# Mutations in a nanobody against a gammaproteobacterial regulatory protein

The target is a regulatory protein from Gammaproteobacteria.

Target sequence: MNPVEFAVNAVGGQTAAAKICGKSAVAVWKWVQNGRLPRTEYTGKTKYSKLLAEHSNGRFTEKWLLQAANPDKELV

Starting nanobody, numbered sequentially along its chain: EVKLVESGGGLVQPGGSLRLSCAASGSISDFFSIGWYRQTPGKQRDLVADIIGLVTINYGDSVKGRFTISRDNTKNTVYLQMNSLKPEDTAVYYCYGRLGTYTSYWGQGTQVTVSS

Predicted starting complex, target first:
Amino acid sequence: MNPVEFAVNAVGGQTAAAKICGKSAVAVWKWVQNGRLPRTEYTGKTKYSKLLAEHSNGRFTEKWLLQAANPDKELV
Amino acid sequence: EVKLVESGGGLVQPGGSLRLSCAASGSISDFFSIGWYRQTPGKQRDLVADIIGLVTINYGDSVKGRFTISRDNTKNTVYLQMNSLKPEDTAVYYCYGRLGTYTSYWGQGTQVTVSS
């Protein structure tokens, strides 16, 4: 299970995540398949990770999801 | 690079207990997930228990209620308390840590043997 899939499941699945983020279910499905959020999330133009974290009942934070789902942040 | 080193394995009688430890060379609070897998000869590694995110804990069906995973972030250590051990729990137990989508680490494994 990748970090995006975990976050989507935590808020109730792909349809629920799509409603939370104001996006299509297909867009959310693509995020899950790729294991990352769109580039706009990492530049700060969108706040999908914040919206997902707010609906996660404390299972994760915005910062945690951005770090876990960001390929550039996985470099040590 | 993060190194994971398991300890605490050994031989125990059925019904006994063991506590496994996994010491990480880096901060485990930054991991997407950290936990334990086990492998018997000729089989794939199976999930025993993991911690995902802040509070989410998963157990394999065969160990639920008998095993407890925990962590100490100040010591960068994850624990597996194994109670009511059965012969079918005999396996090599591996610590596994996933940093994110692309990067993960395995320990070298510690043998647990449950036998009369």

Every structure and change in binding described here comes from computation, not from measurement.

## Trial 1: T101H

T101H, in the binder's CDR3, is predicted to bind better. Thr101 lies against the target's Gly35 and hydrogen-bonds to its backbone. His101 keeps that bond and a backbone bond to the target's Glu74, while its ring reaches the target's Pro3, Ala69 and Pro71. A flat ring plausibly covers these small nonpolar residues more fully. This design becomes the incumbent, the best so far.

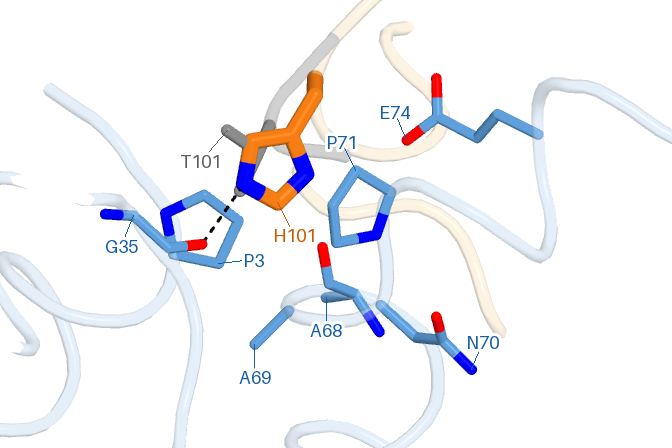
T101H, with the old side chain in gray, the new one in orange, and target residues including Pro3, Gly35, Ala69, Pro71 and Glu74 in blue. Here and below, any dashes link polar atoms that lie close in one sampled model; the text follows the consensus of the predictions, so the two can differ.

## Trial 2: V55T

V55T in CDR2 is expected to help. Val55 rests against the target's Arg59, whereas Thr55 only grazes Gly58 and Arg59. A hydroxyl may suit this polar edge better than a methyl, though the contacts show no clear gain. The mutation is kept.

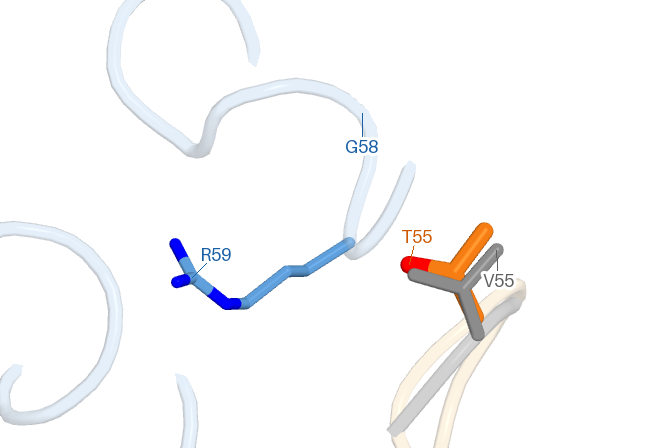
V55T beside the target's Gly58 and Arg59.

## Trial 3: F31Y and F32D

Together, F31Y and F32D in CDR1 make a far poorer predicted binder. In the incumbent, Phe31 hydrogen-bonds through its backbone to the target's Trp64, and Phe32 sits among the target's Asn2, Pro3, Phe6 and Trp64. The variant cannot be placed reliably. Burying a carboxylate in that largely nonpolar patch would be costly, but the mutations are not tested separately. Both are dropped.

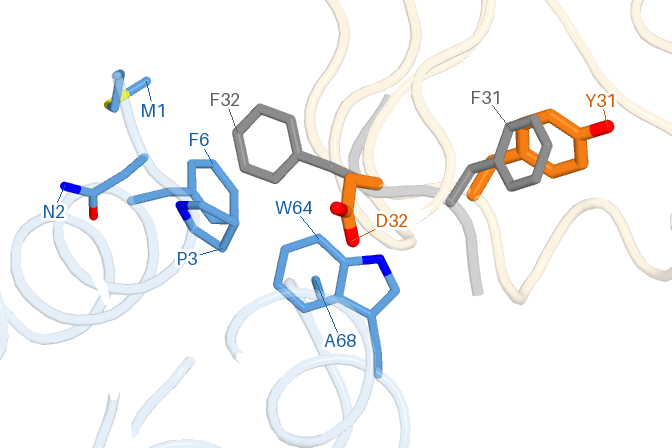
F31Y and F32D laid onto the earlier design's pose, near the target's Pro3, Phe6 and Trp64.

## Trial 4: L99Y

L99Y in CDR3 ranks worse. Leu99 leans on the target's Glu74. Tyr99 does too, and also touches and hydrogen-bonds to the target's Gln67. The added contacts do not explain the decline, and Leu99 stays.

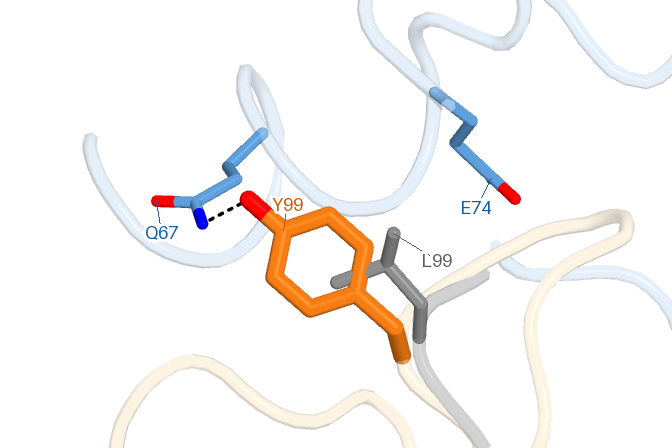
L99Y with the target's Gln67 and Glu74.

## Trial 5: H101W

H101W is predicted to bind much worse. Trp101 meets the target's Asn2 and keeps the backbone bond to Glu74, but gives up histidine's contacts with Pro3, Gly35, Ala69 and Pro71. The binder's Leu99 and Gly100 also lose Glu74. The indole is probably too bulky for the site, and it is rejected.

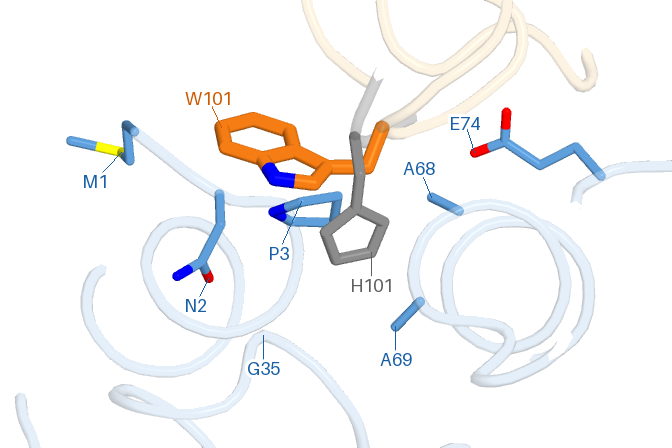
H101W among the target's Asn2, Pro3, Gly35, Ala69 and Glu74.

## Trial 6: H101T

The reversion H101T ranks far worse. Thr101 still bonds to the target's Gly35 and Glu74, but the ring's contacts with Pro3, Ala69 and Pro71 vanish, as does the bond from the binder's Gly100 to Glu74. This agrees in direction with trial 1, and His101 is retained.

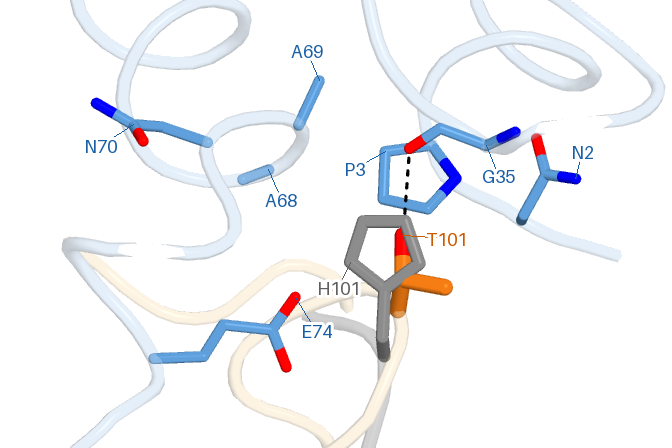
H101T near the target's Pro3, Gly35, Ala69 and Glu74.

## Trial 7: D30N and H101S

D30N with H101S ranks about the same as the incumbent. In CDR1, Asn30 keeps aspartate's contact with the target's Gln67 and adds a hydrogen bond to it. Ser101 holds only the backbone bond to the target's Glu74. Elsewhere, the binder's Leu54 gains the target's Trp64 while its Tyr102 loses Pro71. A gain may be offsetting a loss, but the pair cannot show this. Neither is adopted.

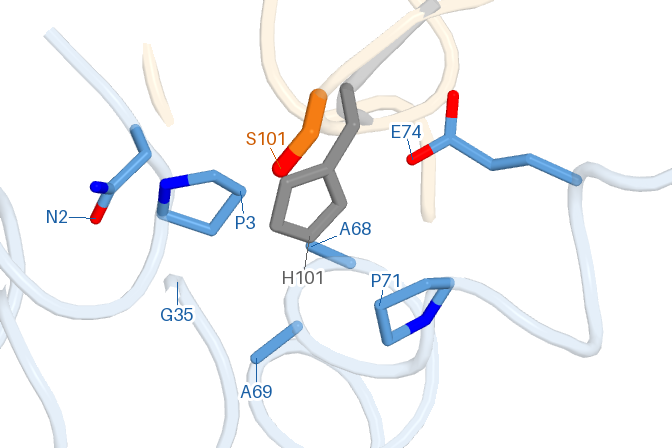
H101S near the target's Pro3, Gly35, Ala69, Pro71 and Glu74.

## Trial 8: T103R

T103R in CDR3 is expected to hurt badly. Thr103 hydrogen-bonds to the target's Glu74 through both backbone and side chain. Arg103 trades these bonds for a salt bridge, while the binder's Leu99 and Gly100 lose Glu74 and its His101 loses Ala69. Charge pairing seems a poor substitute for a short hydroxyl that helps seat the loop. Thr103 stays.

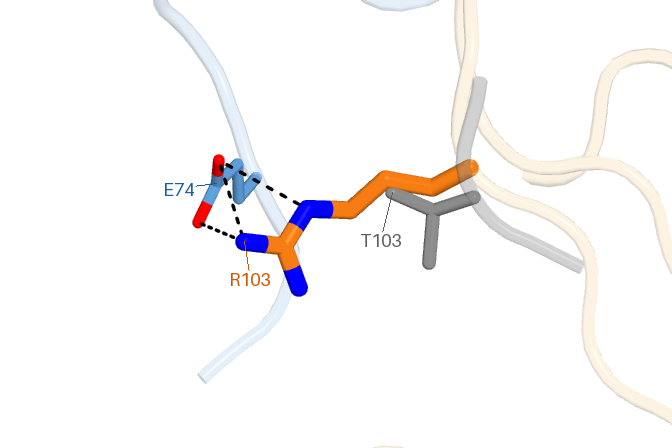
T103R beside the target's Glu74.

## Trial 9: G100A and Y102V

The CDR3 pair G100A and Y102V is a much poorer predicted binder. Ala100 touches the target's Ala68 but lacks glycine's backbone bond to Glu74. Tyr102 lies against the target's Pro71 and Glu74 and bonds to the latter, whereas Val102 makes no lasting contact. The binder's Leu99 and His101 shed contacts too. Lost glycine flexibility, lost aromatic surface or both could be responsible. The pair is discarded.

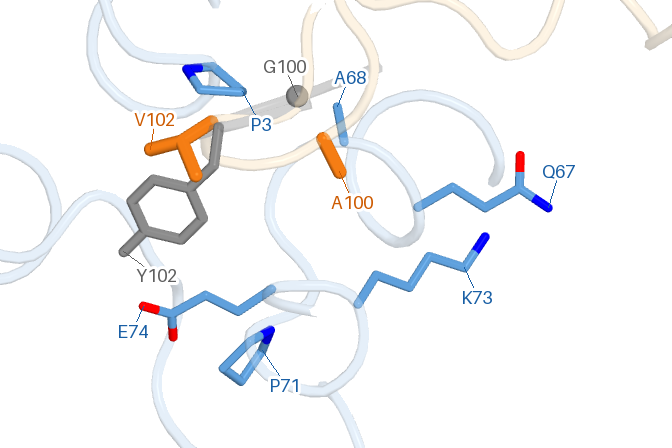
G100A and Y102V with the target's Ala68, Pro71 and Glu74.

## Trial 10: F31V

F31V leaves predicted binding essentially unchanged. Both residues hydrogen-bond to the target's Trp64 through the backbone, which suggests that the ring adds little at the interface. The incumbent keeps Phe31.

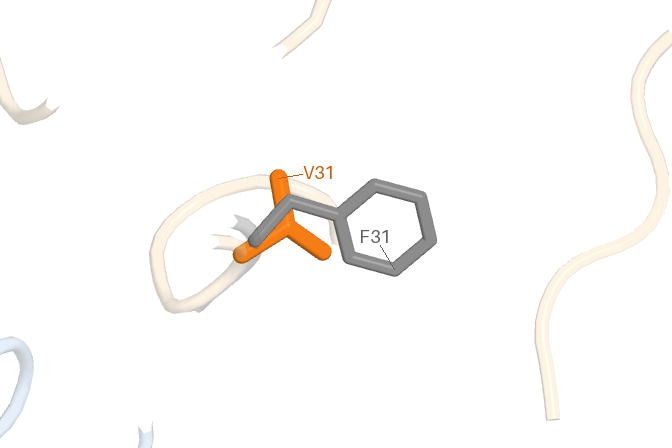
F31V, with no target residue close enough to be drawn.

## Trial 11: F32Y and T55E

With F32Y and T55E, the design ranks far worse. It has no trustworthy bound arrangement to compare with Phe32's seat on the target's Pro3, Phe6 and Trp64, or Thr55's light touch on Gly58 and Arg59. A hydroxyl might fit the nonpolar patch poorly, but the new glutamate could also be responsible. Neither is kept.

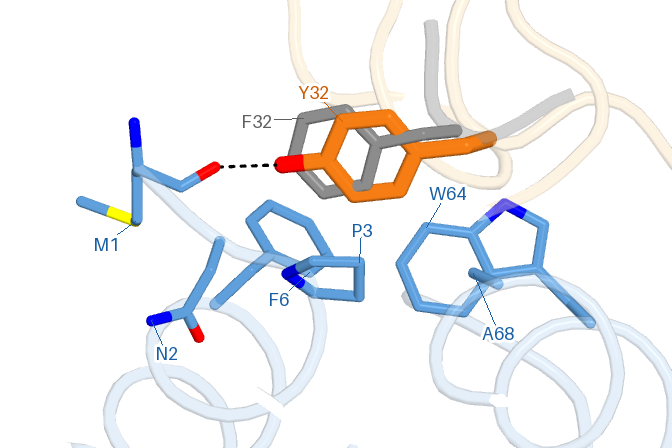
F32Y near the target's Pro3, Phe6 and Trp64.

## Trial 12: D30I

D30I makes no real difference to the ranking. Asp30 rests against the target's Gln67, which Ile30 merely brushes. A nonpolar side chain apparently finds little to gain at this polar spot, and the incumbent stands.

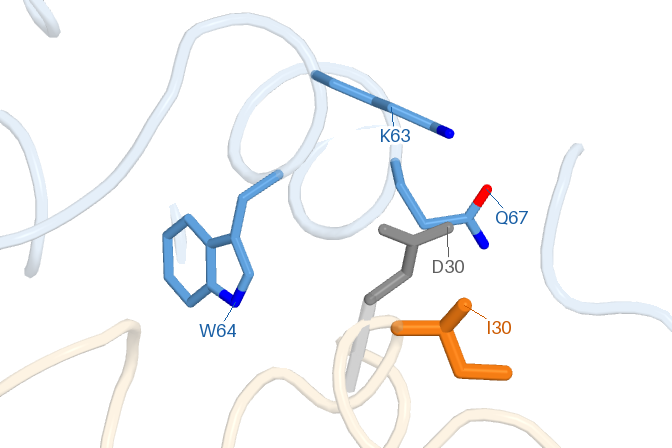
D30I near the target's Lys63, Trp64 and Gln67.

## Trial 13: L99K

L99K is predicted to bind far worse. Despite its opposite charge, Lys99 does not engage the target's Glu74, which leucine touches. The binder's Gly100 and Thr103 lose their backbone bonds to Glu74, and its Tyr102 leaves Pro71. Since tyrosine also ranks worse here, leucine's compact nonpolar shape may support the loop. It stays.

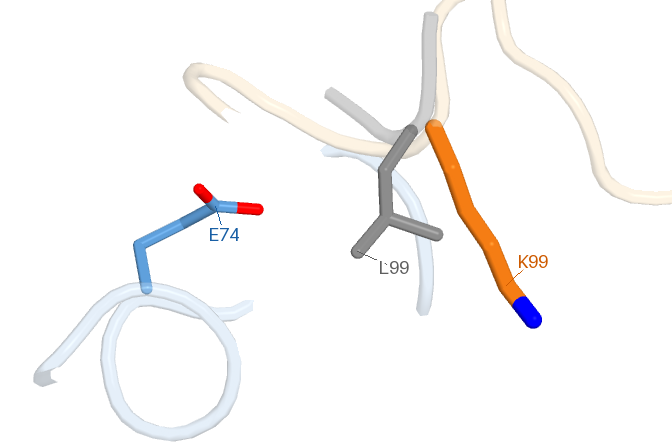
L99K beside the target's Glu74.

## Trial 14: G53N and L54N

G53N and L54N in CDR2 are together expected to hurt severely. Gly53 skims the target's Arg59 and Trp64, while Leu54 pairs backbone to backbone with Arg59 and nestles against Arg59 and Phe60. The variant's placement is too uncertain to read. Crowding at 53 or lost nonpolar contact at 54 could account for it. Both mutations are rejected.

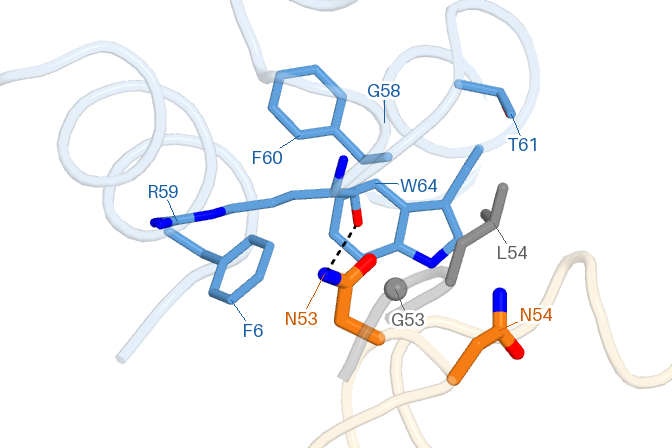
G53N and L54N near the target's Arg59, Phe60 and Trp64.

## Trial 15: S104K

S104K in CDR3 gives a better predicted binder. Neither serine nor lysine is in stable contact with the target, so the contacts offer no explanation. Longer-range attraction to the target's Glu74 is only a possibility. Lys104 joins the incumbent.

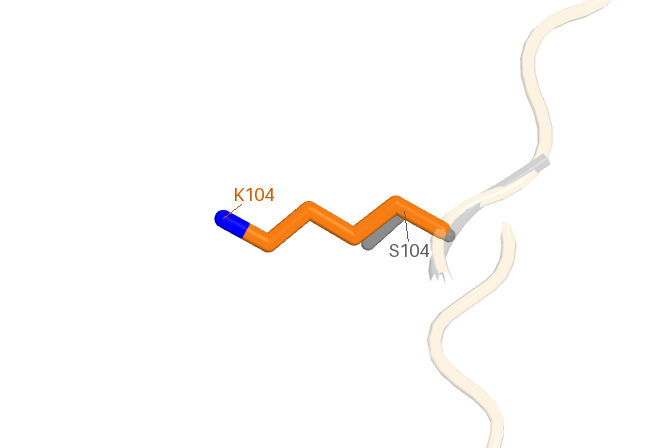
S104K, with no target residue near enough to be drawn.

## Trial 16: D30N and I34V

The CDR1 pair D30N and I34V ranks better. In the current incumbent, Asp30 forms a salt bridge with the target's Lys63 and touches Gln67. Asn30 instead lies against Lys63 and Trp64, so the salt bridge appears dispensable. The binder's residue 34 stays off the target in either form, and any effect it has is presumably indirect. The credit cannot be divided, and both are carried forward.

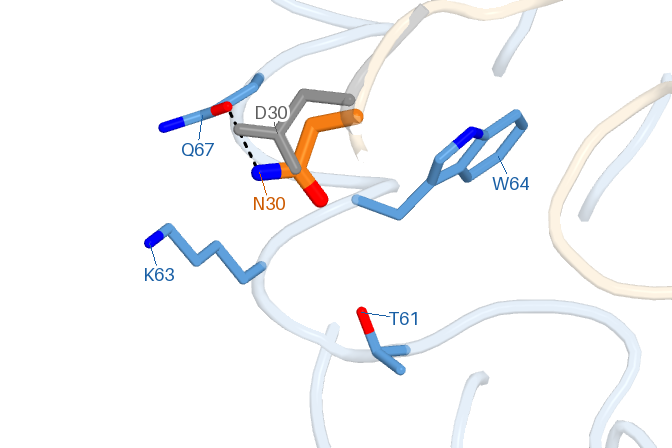
D30N with the target's Lys63, Trp64 and Gln67.

## Trial 17: S29E and H101T

S29E with H101T is predicted to bind better. In CDR1, Glu29 only grazes the target's Trp64, as serine does. Thr101 keeps the backbone bond to the target's Glu74 but loses histidine's other contacts, and the binder's Gly100 loses its bond to Glu74. The contacts do not explain the gain. H101T alone ranks far worse in trial 6, so Glu29 or the mutations adopted since may change what position 101 needs. Both mutations are kept.

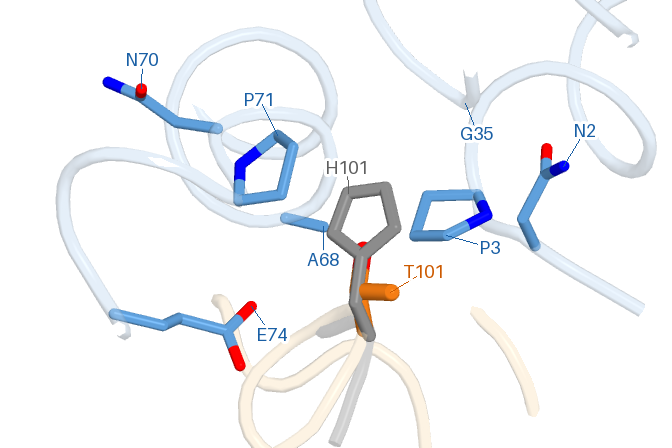
H101T near the target's Pro3, Gly35, Pro71 and Glu74.

## Trial 18: F32M

F32M is expected to hurt. Met32 preserves phenylalanine's contacts with the target's Pro3, Phe6 and Trp64 and extends to Met1 and Asn2. The binder's Thr101 gains the target's Asn2, while its Tyr102 loses Leu75. A flexible chain may touch more residues yet fit aromatic neighbours less snugly than a rigid ring. Phe32 remains.

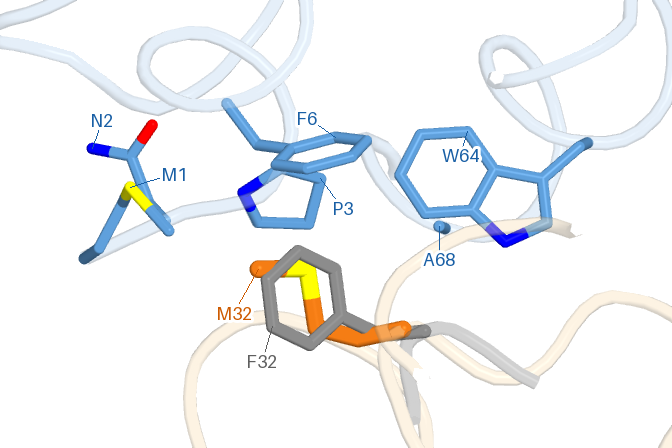
F32M among the target's Met1, Asn2, Pro3, Phe6 and Trp64.

## Trial 19: F32W and Y102I

F32W with Y102I ranks much worse, and no dependable complex emerges. The pair replaces both the ring that meets the target's Pro3, Phe6 and Trp64 and the ring that covers its Pro71, Glu74 and Leu75. Tryptophan may be too large, or isoleucine too small, but their effects cannot be separated. Neither is adopted.

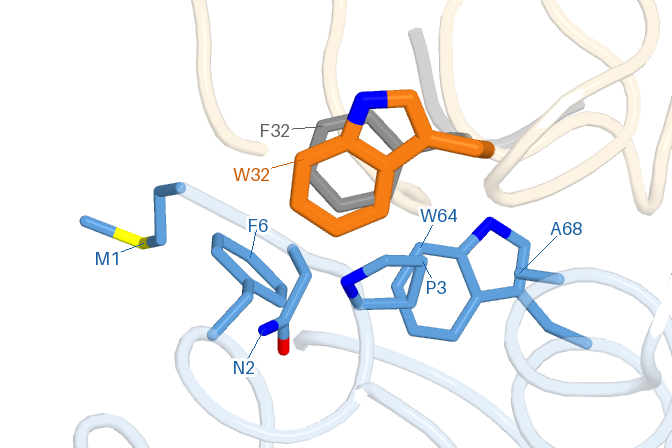
F32W near the target's Pro3, Phe6 and Trp64.

## The final design

The best design is the incumbent from trial 17. It carries S29E, D30N, I34V, V55T and S104K, with position 101 back at threonine. It ranks far better than the start, and its interface is predicted with confidence.

Final sequence: EVKLVESGGGLVQPGGSLRLSCAASGSIENFFSVGWYRQTPGKQRDLVADIIGLTTINYGDSVKGRFTISRDNTKNTVYLQMNSLKPEDTAVYYCYGRLGTYTKYWGQGTQVTVSS

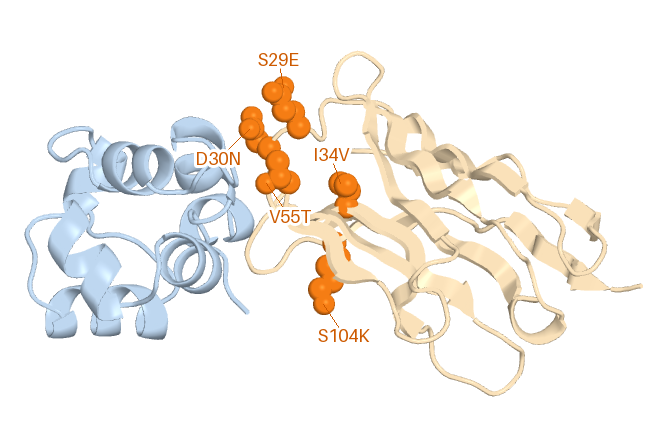
The final complex, with the target in pale blue, the binder in pale orange and side chains that differ from the start as orange spheres.

## What this target wants from a binder

The predictions favor covering the target's Pro3, Phe6 and Trp64 with phenylalanine at binder position 32. Methionine ranks worse there, and aspartate, tyrosine and tryptophan appear only in pairs that fare badly. The binder's Ile52 and Thr56 also meet Phe6. Nearby, its Leu54 bonds to the backbone of the target's Arg59, and the predictions favor leaving Gly53 and Leu54 intact, with threonine at 55. The binder's Asn30 bonds to the target's Gln67, while position 31 contributes through its backbone and tolerates valine.

The other anchor is the target's Glu74, held by backbone bonds from binder residues 101 to 103 and by the hydroxyl of Thr103. The binder's Tyr102 adds an aromatic face over the target's Pro71 and Leu75, and its Arg98 bonds to the backbone of the target's Met1. The predictions favor keeping Leu99 and, less certainly, Gly100 and Tyr102. Position 101 accepts histidine or threonine depending on the rest of the sequence.

The predictions disfavor tryptophan at 101, tyrosine at 99, and positive charges at 99 or 103, although lysine is favored just off the interface at 104. Overall, they favor preserving the nonpolar fit and the hydrogen bonds around Glu74 over adding bulk or a direct charge partner.